# Designing a nanobody against a Lentisphaerota acylphosphatase

Target acylphosphatase: MSDIARCVRVHGRVTGVGFRYATLRQAGPYGTLKGYVRNVDSFTVECLLQGETGEVQAMVAWLRQGPPSARVTDFQVAEMPLDPELPTFQMTF

Starting nanobody, numbered sequentially like the target: QVQLVESGGGLVQAGGSLRLSCTASGRMRKVLPRAWFRQAPGKEREFLATVTSTTSTRYYMDSVKGRFTISRDKGKNTVYLQMDSLKPEDTAVYYCTALESNSATVHYWGQGTQVTVSS

Structure prediction before any mutation:
Amino acid sequence: MSDIARCVRVHGRVTGVGFRYATLRQAGPYGTLKGYVRNVDSFTVECLLQGETGEVQAMVAWLRQGPPSARVTDFQVAEMPLDPELPTFQMTF
Amino acid sequence: QVQLVESGGGLVQAGGSLRLSCTASGRMRKVLPRAWFRQAPGKEREFLATVTSTTSTRYYMDSVKGRFTISRDKGKNTVYLQMDSLKPEDTAVYYCTALESNSATVHYWGQGTQVTVSS
């Protein structure tokens, strides 16, 4: 078994800069990812990632920087229980 | 403040069984314990089992499937982990987790209970 789940919170100038769209594009090549990306508030994006360990780790690594238009000032990653009922990775609100 | 209290750990011989409990206390009506993790010395914490809140489906990692059984008593705000056919490799600190019912993020952990399986 190789699936893991992680919840990432990214703080800074991360809303209104295409962060969520960029995250979806970055996730597109991965075949196993489930979860979501959403704005929590004006300065915080939350990304729940579940899937194959390598795919999740790659996404977590990318999220530390985000797209060139973003300014990440704080980055938090938390372990999550796997949830077999999560939908395919998508933007939520 | 939400408090999760694990119990049921201890020393057991290989092949034996233990039943872990995790009870949520305090202002607990929004918080439902529902998952177990463990951490062996020198290793990353690993997810073991969950019962989903929506369909009450039980889900297990392959390393414990068939040996461990998760169950939940909503009336007591308690989740259980029945551990059978224990192996020395199961030696770890076992943690339960809970989610708030209206939150998408996991945010409560117990302090853990030690399980030691001797050969």

All structures and binding outcomes here are computed predictions, with no affinity measurements behind them.

## Step 1: p.Ala35Met and p.Tyr59Pro

Together, p.Ala35Met in CDR1 and p.Tyr59Pro in CDR2 give a predicted loss against the starting nanobody, which stays the parent (the best design so far). Neither design has a reliable placement on the target, so contacts cannot explain the difference.

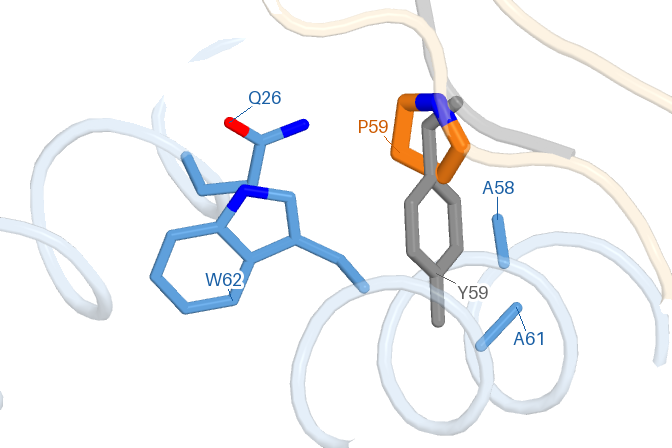
The p.Tyr59Pro edit near target Gln26 and Trp62, with the old binder overlaid on the new pose, the old side chain gray, the new one orange and target residues blue. Throughout, dashed lines are the polar contacts of just the one model drawn; some don't hold up in repeat predictions, and the text doesn't count them.

## Step 2: p.Thr55Phe and p.Thr105Glu

A predicted loss follows p.Thr55Phe in CDR2 with p.Thr105Glu in CDR3. Two small hydroxyl side chains become an aromatic ring and an acid, but the binding mode stays uncertain and neither edit can be singled out.

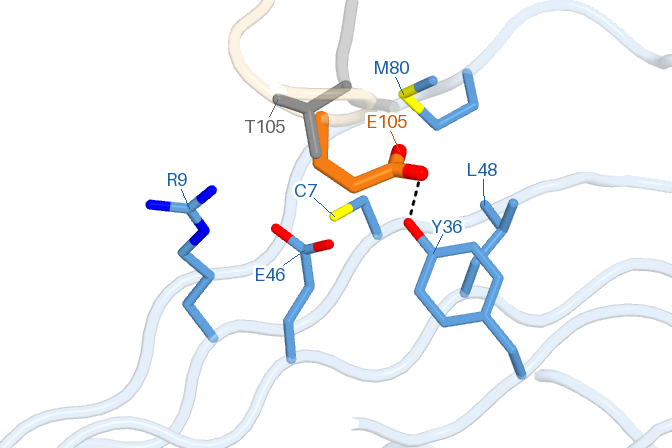
The p.Thr105Glu edit among target Cys7, Arg9, Tyr36, Glu46 and Met80.

## Step 3: p.Thr55Asn and p.Val106Thr

Pairing p.Thr55Asn in CDR2 with p.Val106Thr in CDR3 also yields a predicted loss. These milder polar replacements leave the nanobody without a trustworthy pose to interpret, and both are dropped.

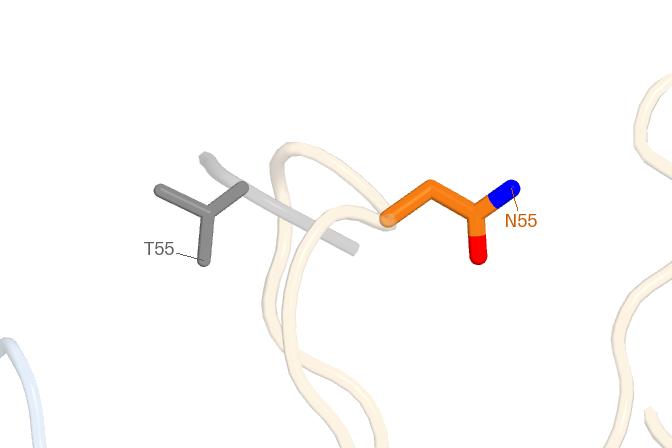
The p.Thr55Asn edit, with the old binder overlaid on the new pose and no target residue close enough to draw.

## Step 4: p.Thr52Arg and p.Ala104Leu

With p.Thr52Arg in CDR2 and p.Ala104Leu in CDR3, the result is a predicted loss. Both side chains grow, one charged and one hydrophobic, yet no dependable interface appears. The starting nanobody remains the parent.

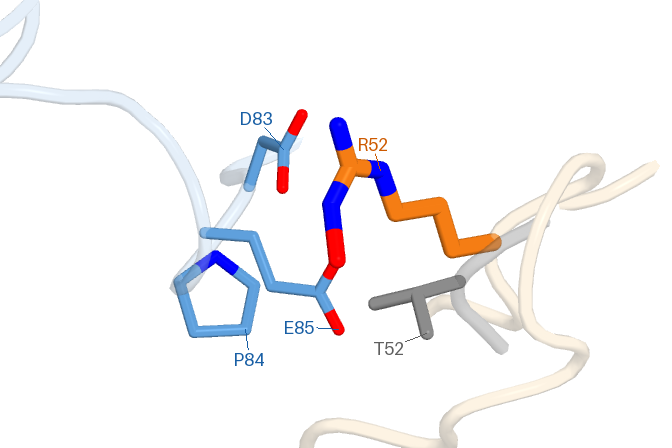
The p.Thr52Arg edit beside target Asp83, Pro84 and Glu85.

## Step 5: p.Ala104Arg

On its own, p.Ala104Arg in CDR3 brings a large predicted gain and is carried forward. The previously unplaced nanobody now has a defined pose, with Arg104 lying against target Tyr36.

Arginine's long chain and flat guanidinium group suit an aromatic partner, and this packing plausibly outweighs the like charge of nearby target Arg38. In this pose, binder Thr105 hydrogen-bonds to target Glu46, while CDR2 meets the target loop at Pro84 and Glu85.

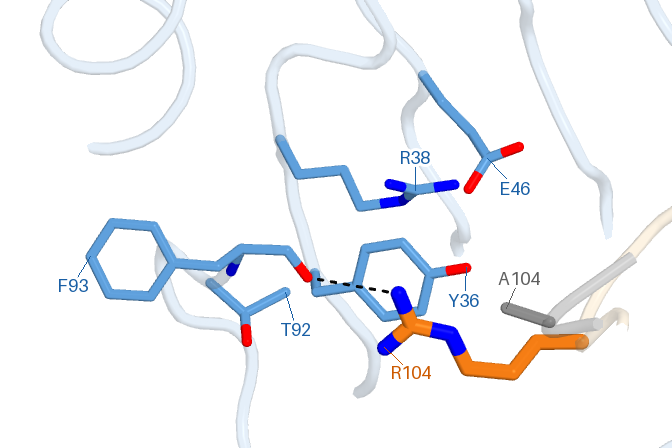
The p.Ala104Arg edit with target Tyr36, Arg38, Glu46, Thr92 and Phe93.

## Step 6: p.Thr54Arg and p.Thr105Ile

Combining p.Thr54Arg in CDR2 with p.Thr105Ile in CDR3 produces a predicted loss against the new parent. Thr54 only grazes target Glu85, and Arg54 finds no lasting partner.

Thr105 sits against target Cys7, Glu46 and Met80, whereas Ile105 contacts target Cys7, Arg9 and Ala78. Isoleucine has no hydroxyl, so the hydrogen bond to target Glu46 disappears, which may contribute to the loss.

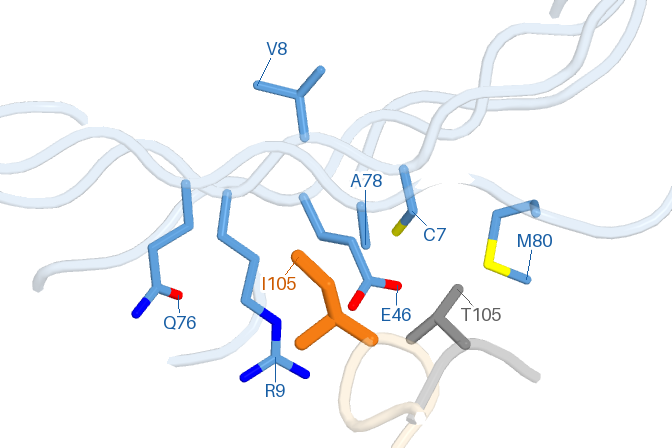
The p.Thr105Ile edit near target Cys7, Arg9, Glu46, Ala78 and Met80.

## Step 7: p.Thr105Ile

Made alone, p.Thr105Ile causes a large predicted loss. Ile105 still touches target Cys7 and Glu46, but the hydrogen bond and the contact with target Met80 are gone. Binder Arg104 also comes away from target Tyr36. In this parent, the threonine hydroxyl may help hold CDR3 in position, and Thr105 stays.

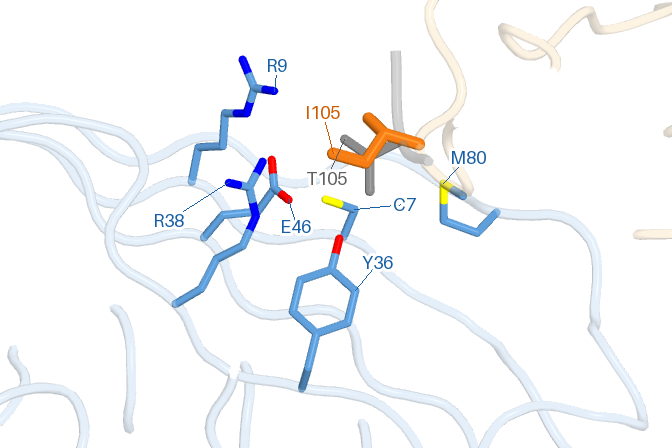
The p.Thr105Ile edit with target Cys7, Tyr36, Arg38, Glu46 and Met80.

## Step 8: p.Thr57Arg and p.Thr105Ile

The predicted loss is again large when p.Thr57Arg in CDR2 accompanies p.Thr105Ile. Like the threonine it replaces, Arg57 merely brushes target Glu85. Ile105 rests on target Cys7, Arg9 and Ala78 without the bond to Glu46. Since the isoleucine alone is costly in this parent, the step says little about Arg57.

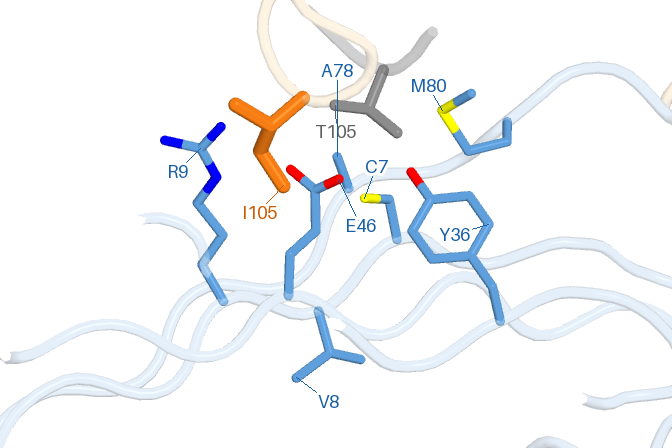
The p.Thr105Ile edit surrounded by target Cys7, Arg9, Tyr36, Glu46 and Ala78.

## Step 9: p.Thr97Tyr

At the base of CDR3, p.Thr97Tyr leads to a large predicted loss. Thr97 makes only glancing contact with target Pro81, and with tyrosine the pose becomes unreliable. The ring may be too bulky for the space where the target loop meets the nanobody.

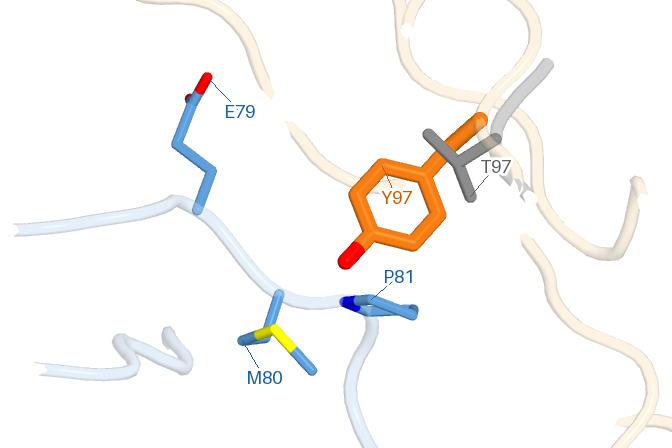
The p.Thr97Tyr edit beside target Glu79, Met80 and Pro81.

## Step 10: p.Thr52Val and p.Thr57Arg

Two CDR2 edits, p.Thr52Val and p.Thr57Arg, deliver a predicted gain, and both enter the parent. Thr52 touches target Pro84 and Glu85, while the similarly sized but nonpolar Val52 touches only the proline. Arg57 turns a marginal contact with target Glu85 into a salt bridge, and binder Arg34 picks up target Pro81.

A hydrophobic group on the proline ring and a positive charge by the acid are both sensible matches, though neither edit is tested alone.

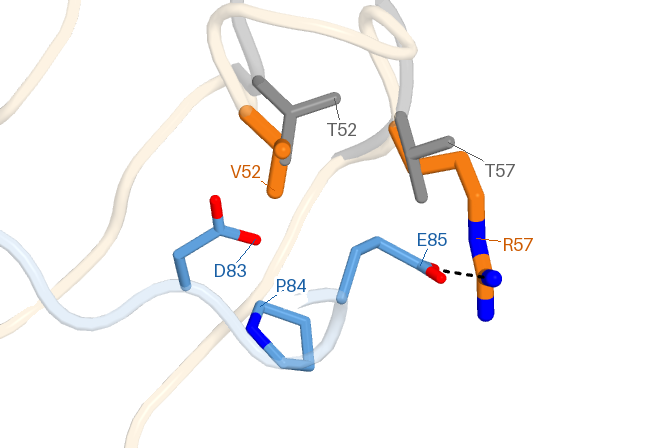
The p.Thr52Val and p.Thr57Arg edits facing target Asp83, Pro84 and Glu85.

## Step 11: p.Ser103Pro

Introducing p.Ser103Pro into CDR3 results in a large predicted loss. Ser103 has no persistent target contact in the parent, yet the proline variant cannot be placed reliably. Proline restricts the backbone and removes an amide hydrogen, so it may distort the loop that presents binder Arg104 and Thr105.

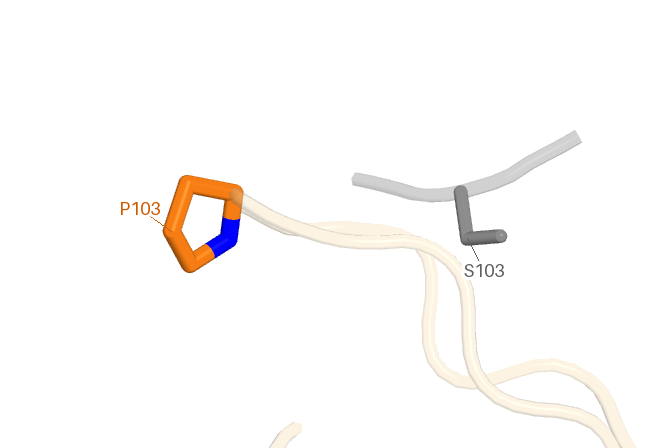
The p.Ser103Pro variant overlaid on the earlier pose, with no target residue close enough to draw.

## Step 12: p.Pro33Leu, p.Tyr59His, p.Ser101Lys and p.Thr105Ile

The set of p.Pro33Leu in CDR1, p.Tyr59His in CDR2, and p.Ser101Lys and p.Thr105Ile in CDR3 gives a predicted gain and is kept whole.

Leu33 reaches target Pro81 and Asp83, where proline has no stable contact. His59 preserves the tyrosine's packing on target Leu82 and Pro84. Lys101 replaces an unengaged serine and lies near target Arg38, an unpromising pairing of like charges. Ile105 gives up the bond to target Glu46, but forms a backbone hydrogen bond to target Arg9 and lies against target Tyr36 and Met80.

Elsewhere on the binder, Val52 gains contact with target Glu85, and Arg57 settles against target Pro84 and hydrogen-bonds to its backbone. Binder Arg34 and Trp109 release target Pro81 and Glu79, respectively. No single edit can take the credit, but the effect of Ile105 appears to depend on its surroundings.

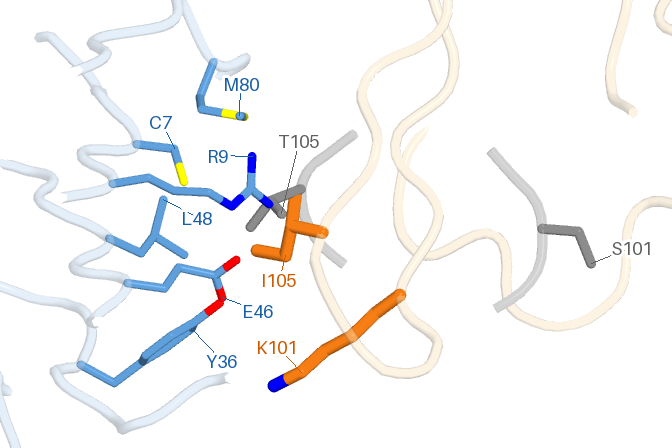
The p.Thr105Ile and p.Ser101Lys edits with target Cys7, Arg9, Tyr36, Glu46 and Met80.

## Step 13: p.Thr50His and p.Leu99Glu

A large predicted loss comes from p.Thr50His in CDR2 with p.Leu99Glu in CDR3. In the parent, Thr50 skims target Pro81, Leu82 and Pro84, and Leu99 nestles against target Met80 and Pro81. The variant has no dependable pose. Crowding by histidine, a charge on a hydrophobic patch, or both could be responsible.

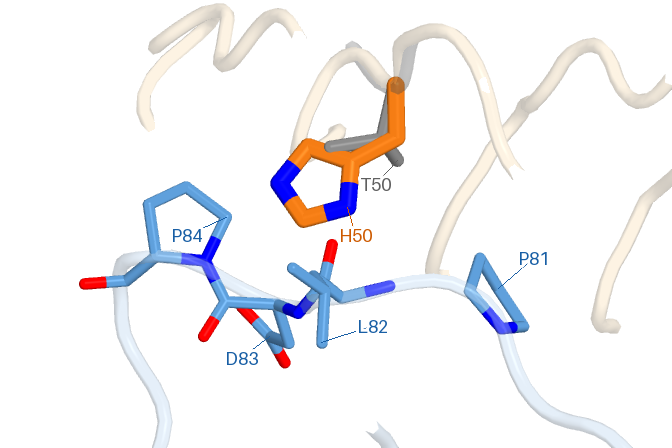
The p.Thr50His variant overlaid on the earlier pose, by target Pro81, Leu82, Asp83 and Pro84.

## Step 14: p.Val52Tyr and p.His107Ile

Making p.Val52Tyr in CDR2 and p.His107Ile in CDR3 incurs a large predicted loss. Tyr52 trades valine's contact with target Pro84 for packing and a hydrogen bond at target Asp83, while still touching Glu85. Ile107 retains the contacts with target Met80 and Pro81 but loses histidine's hydrogen bond to the backbone of target Glu79.

Binder Arg57 gains a salt bridge with target Glu85, and binder Met61 meets target Leu82. However, binder Leu33 leaves target Asp83, and binder Thr55 loses its hydrogen bond and packing with target Glu85. The new contacts apparently fail to repay those lost, and the parent stands.

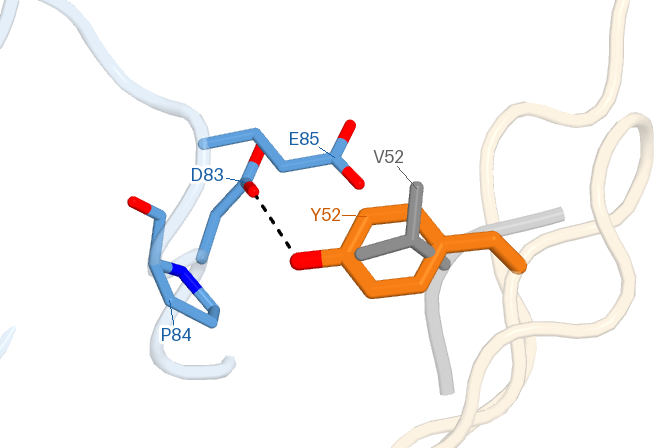
The p.Val52Tyr edit next to target Asp83, Pro84 and Glu85.

## Step 15: p.Thr54Arg and p.Glu100Arg

Adding p.Thr54Arg in CDR2 and p.Glu100Arg in CDR3 earns a predicted gain, and both are retained. Neither position holds a consistent target contact before or after, so contacts do not explain it. A more positive binder might complement the target's acidic loop at a distance, but that is conjecture.

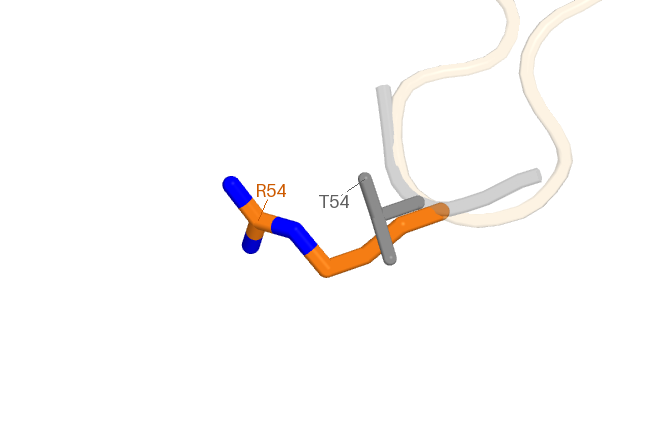
The p.Thr54Arg edit, with no target residue close enough to draw.

## Step 16: p.Ala35Tyr, p.Thr55Asn, p.Arg57Asn and p.Arg104Tyr

Taken together, p.Ala35Tyr in CDR1, p.Thr55Asn and p.Arg57Asn in CDR2, and p.Arg104Tyr in CDR3 amount to a large predicted loss. In the parent, Ala35 fits against target Pro81, Thr55 hydrogen-bonds to target Glu85, and Arg57 engages target Pro84 and Glu85. Arg104 lies along target Arg9 despite their like charges.

All four contact sites change at once and the pose becomes uncertain, so the cost cannot be apportioned.

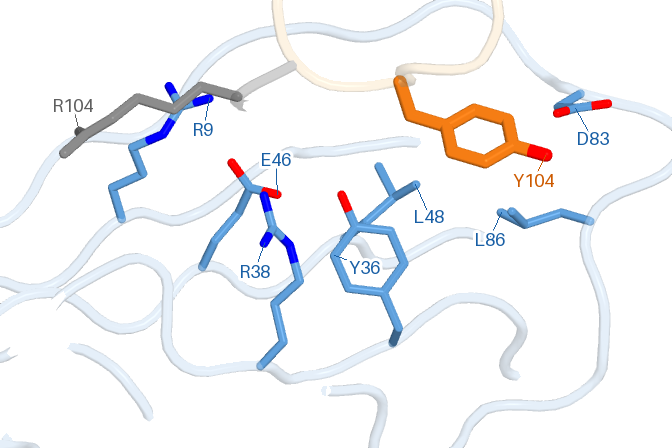
The p.Arg104Tyr variant overlaid on the earlier pose, near target Arg9, Tyr36, Arg38 and Glu46.

## The resulting design

The best design is the one from step 15, with a confidently modelled interface and a large predicted gain over the start. It carries p.Pro33Leu, p.Thr52Val, p.Thr54Arg, p.Thr57Arg, p.Tyr59His, p.Glu100Arg, p.Ser101Lys, p.Ala104Arg and p.Thr105Ile.

Final nanobody: QVQLVESGGGLVQAGGSLRLSCTASGRMRKVLLRAWFRQAPGKEREFLATVVSRTSRRHYMDSVKGRFTISRDKGKNTVYLQMDSLKPEDTAVYYCTALRKNSRIVHYWGQGTQVTVSS

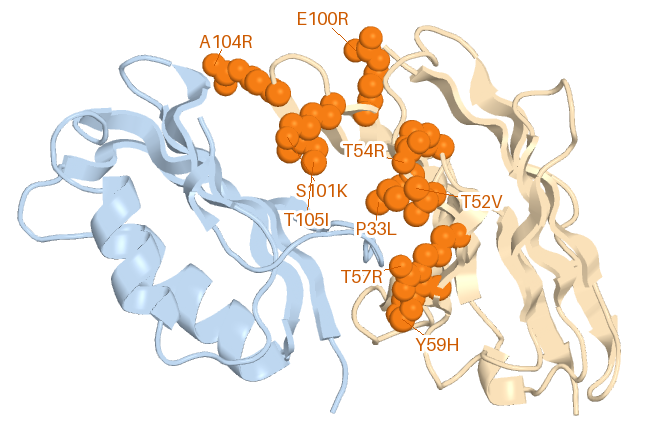
The whole final complex, with the target pale blue, the binder pale orange and side chains that differ from the start as orange spheres.

## What this target wants from a binder

The predictions favor a binder that wraps the target stretch from Glu79 to Glu85. Its hydrophobic middle takes nonpolar or ring-bearing partners: binder Leu33, Ala35, Leu99 and framework Phe37 and Phe47 surround target Pro81, while binder Val52 and His59 cover target Pro84.

The acidic ends suit hydrogen-bond donors and positive charges. Framework Arg45 forms a salt bridge with target Glu79, whose backbone bonds to binder His107. Binder Thr55 bonds to target Glu85, and binder Arg57 to the backbone of target Pro84.

Against the target's strands, the predictions favor arginine at binder position 104, the only edit to give a gain alone. Binder Ser103 and Ile105 make backbone hydrogen bonds to target Arg38 and Arg9, respectively. Position 105 depends on context, since isoleucine appears in an improved design only with the other edits of step 12.

The predictions argue most directly against tyrosine at binder position 97 and proline at 103. Bulky residues at binder positions 35, 50 and 52, an acid at 99, and replacement of Thr55 or His107 also merit caution, although each is tested only alongside other edits.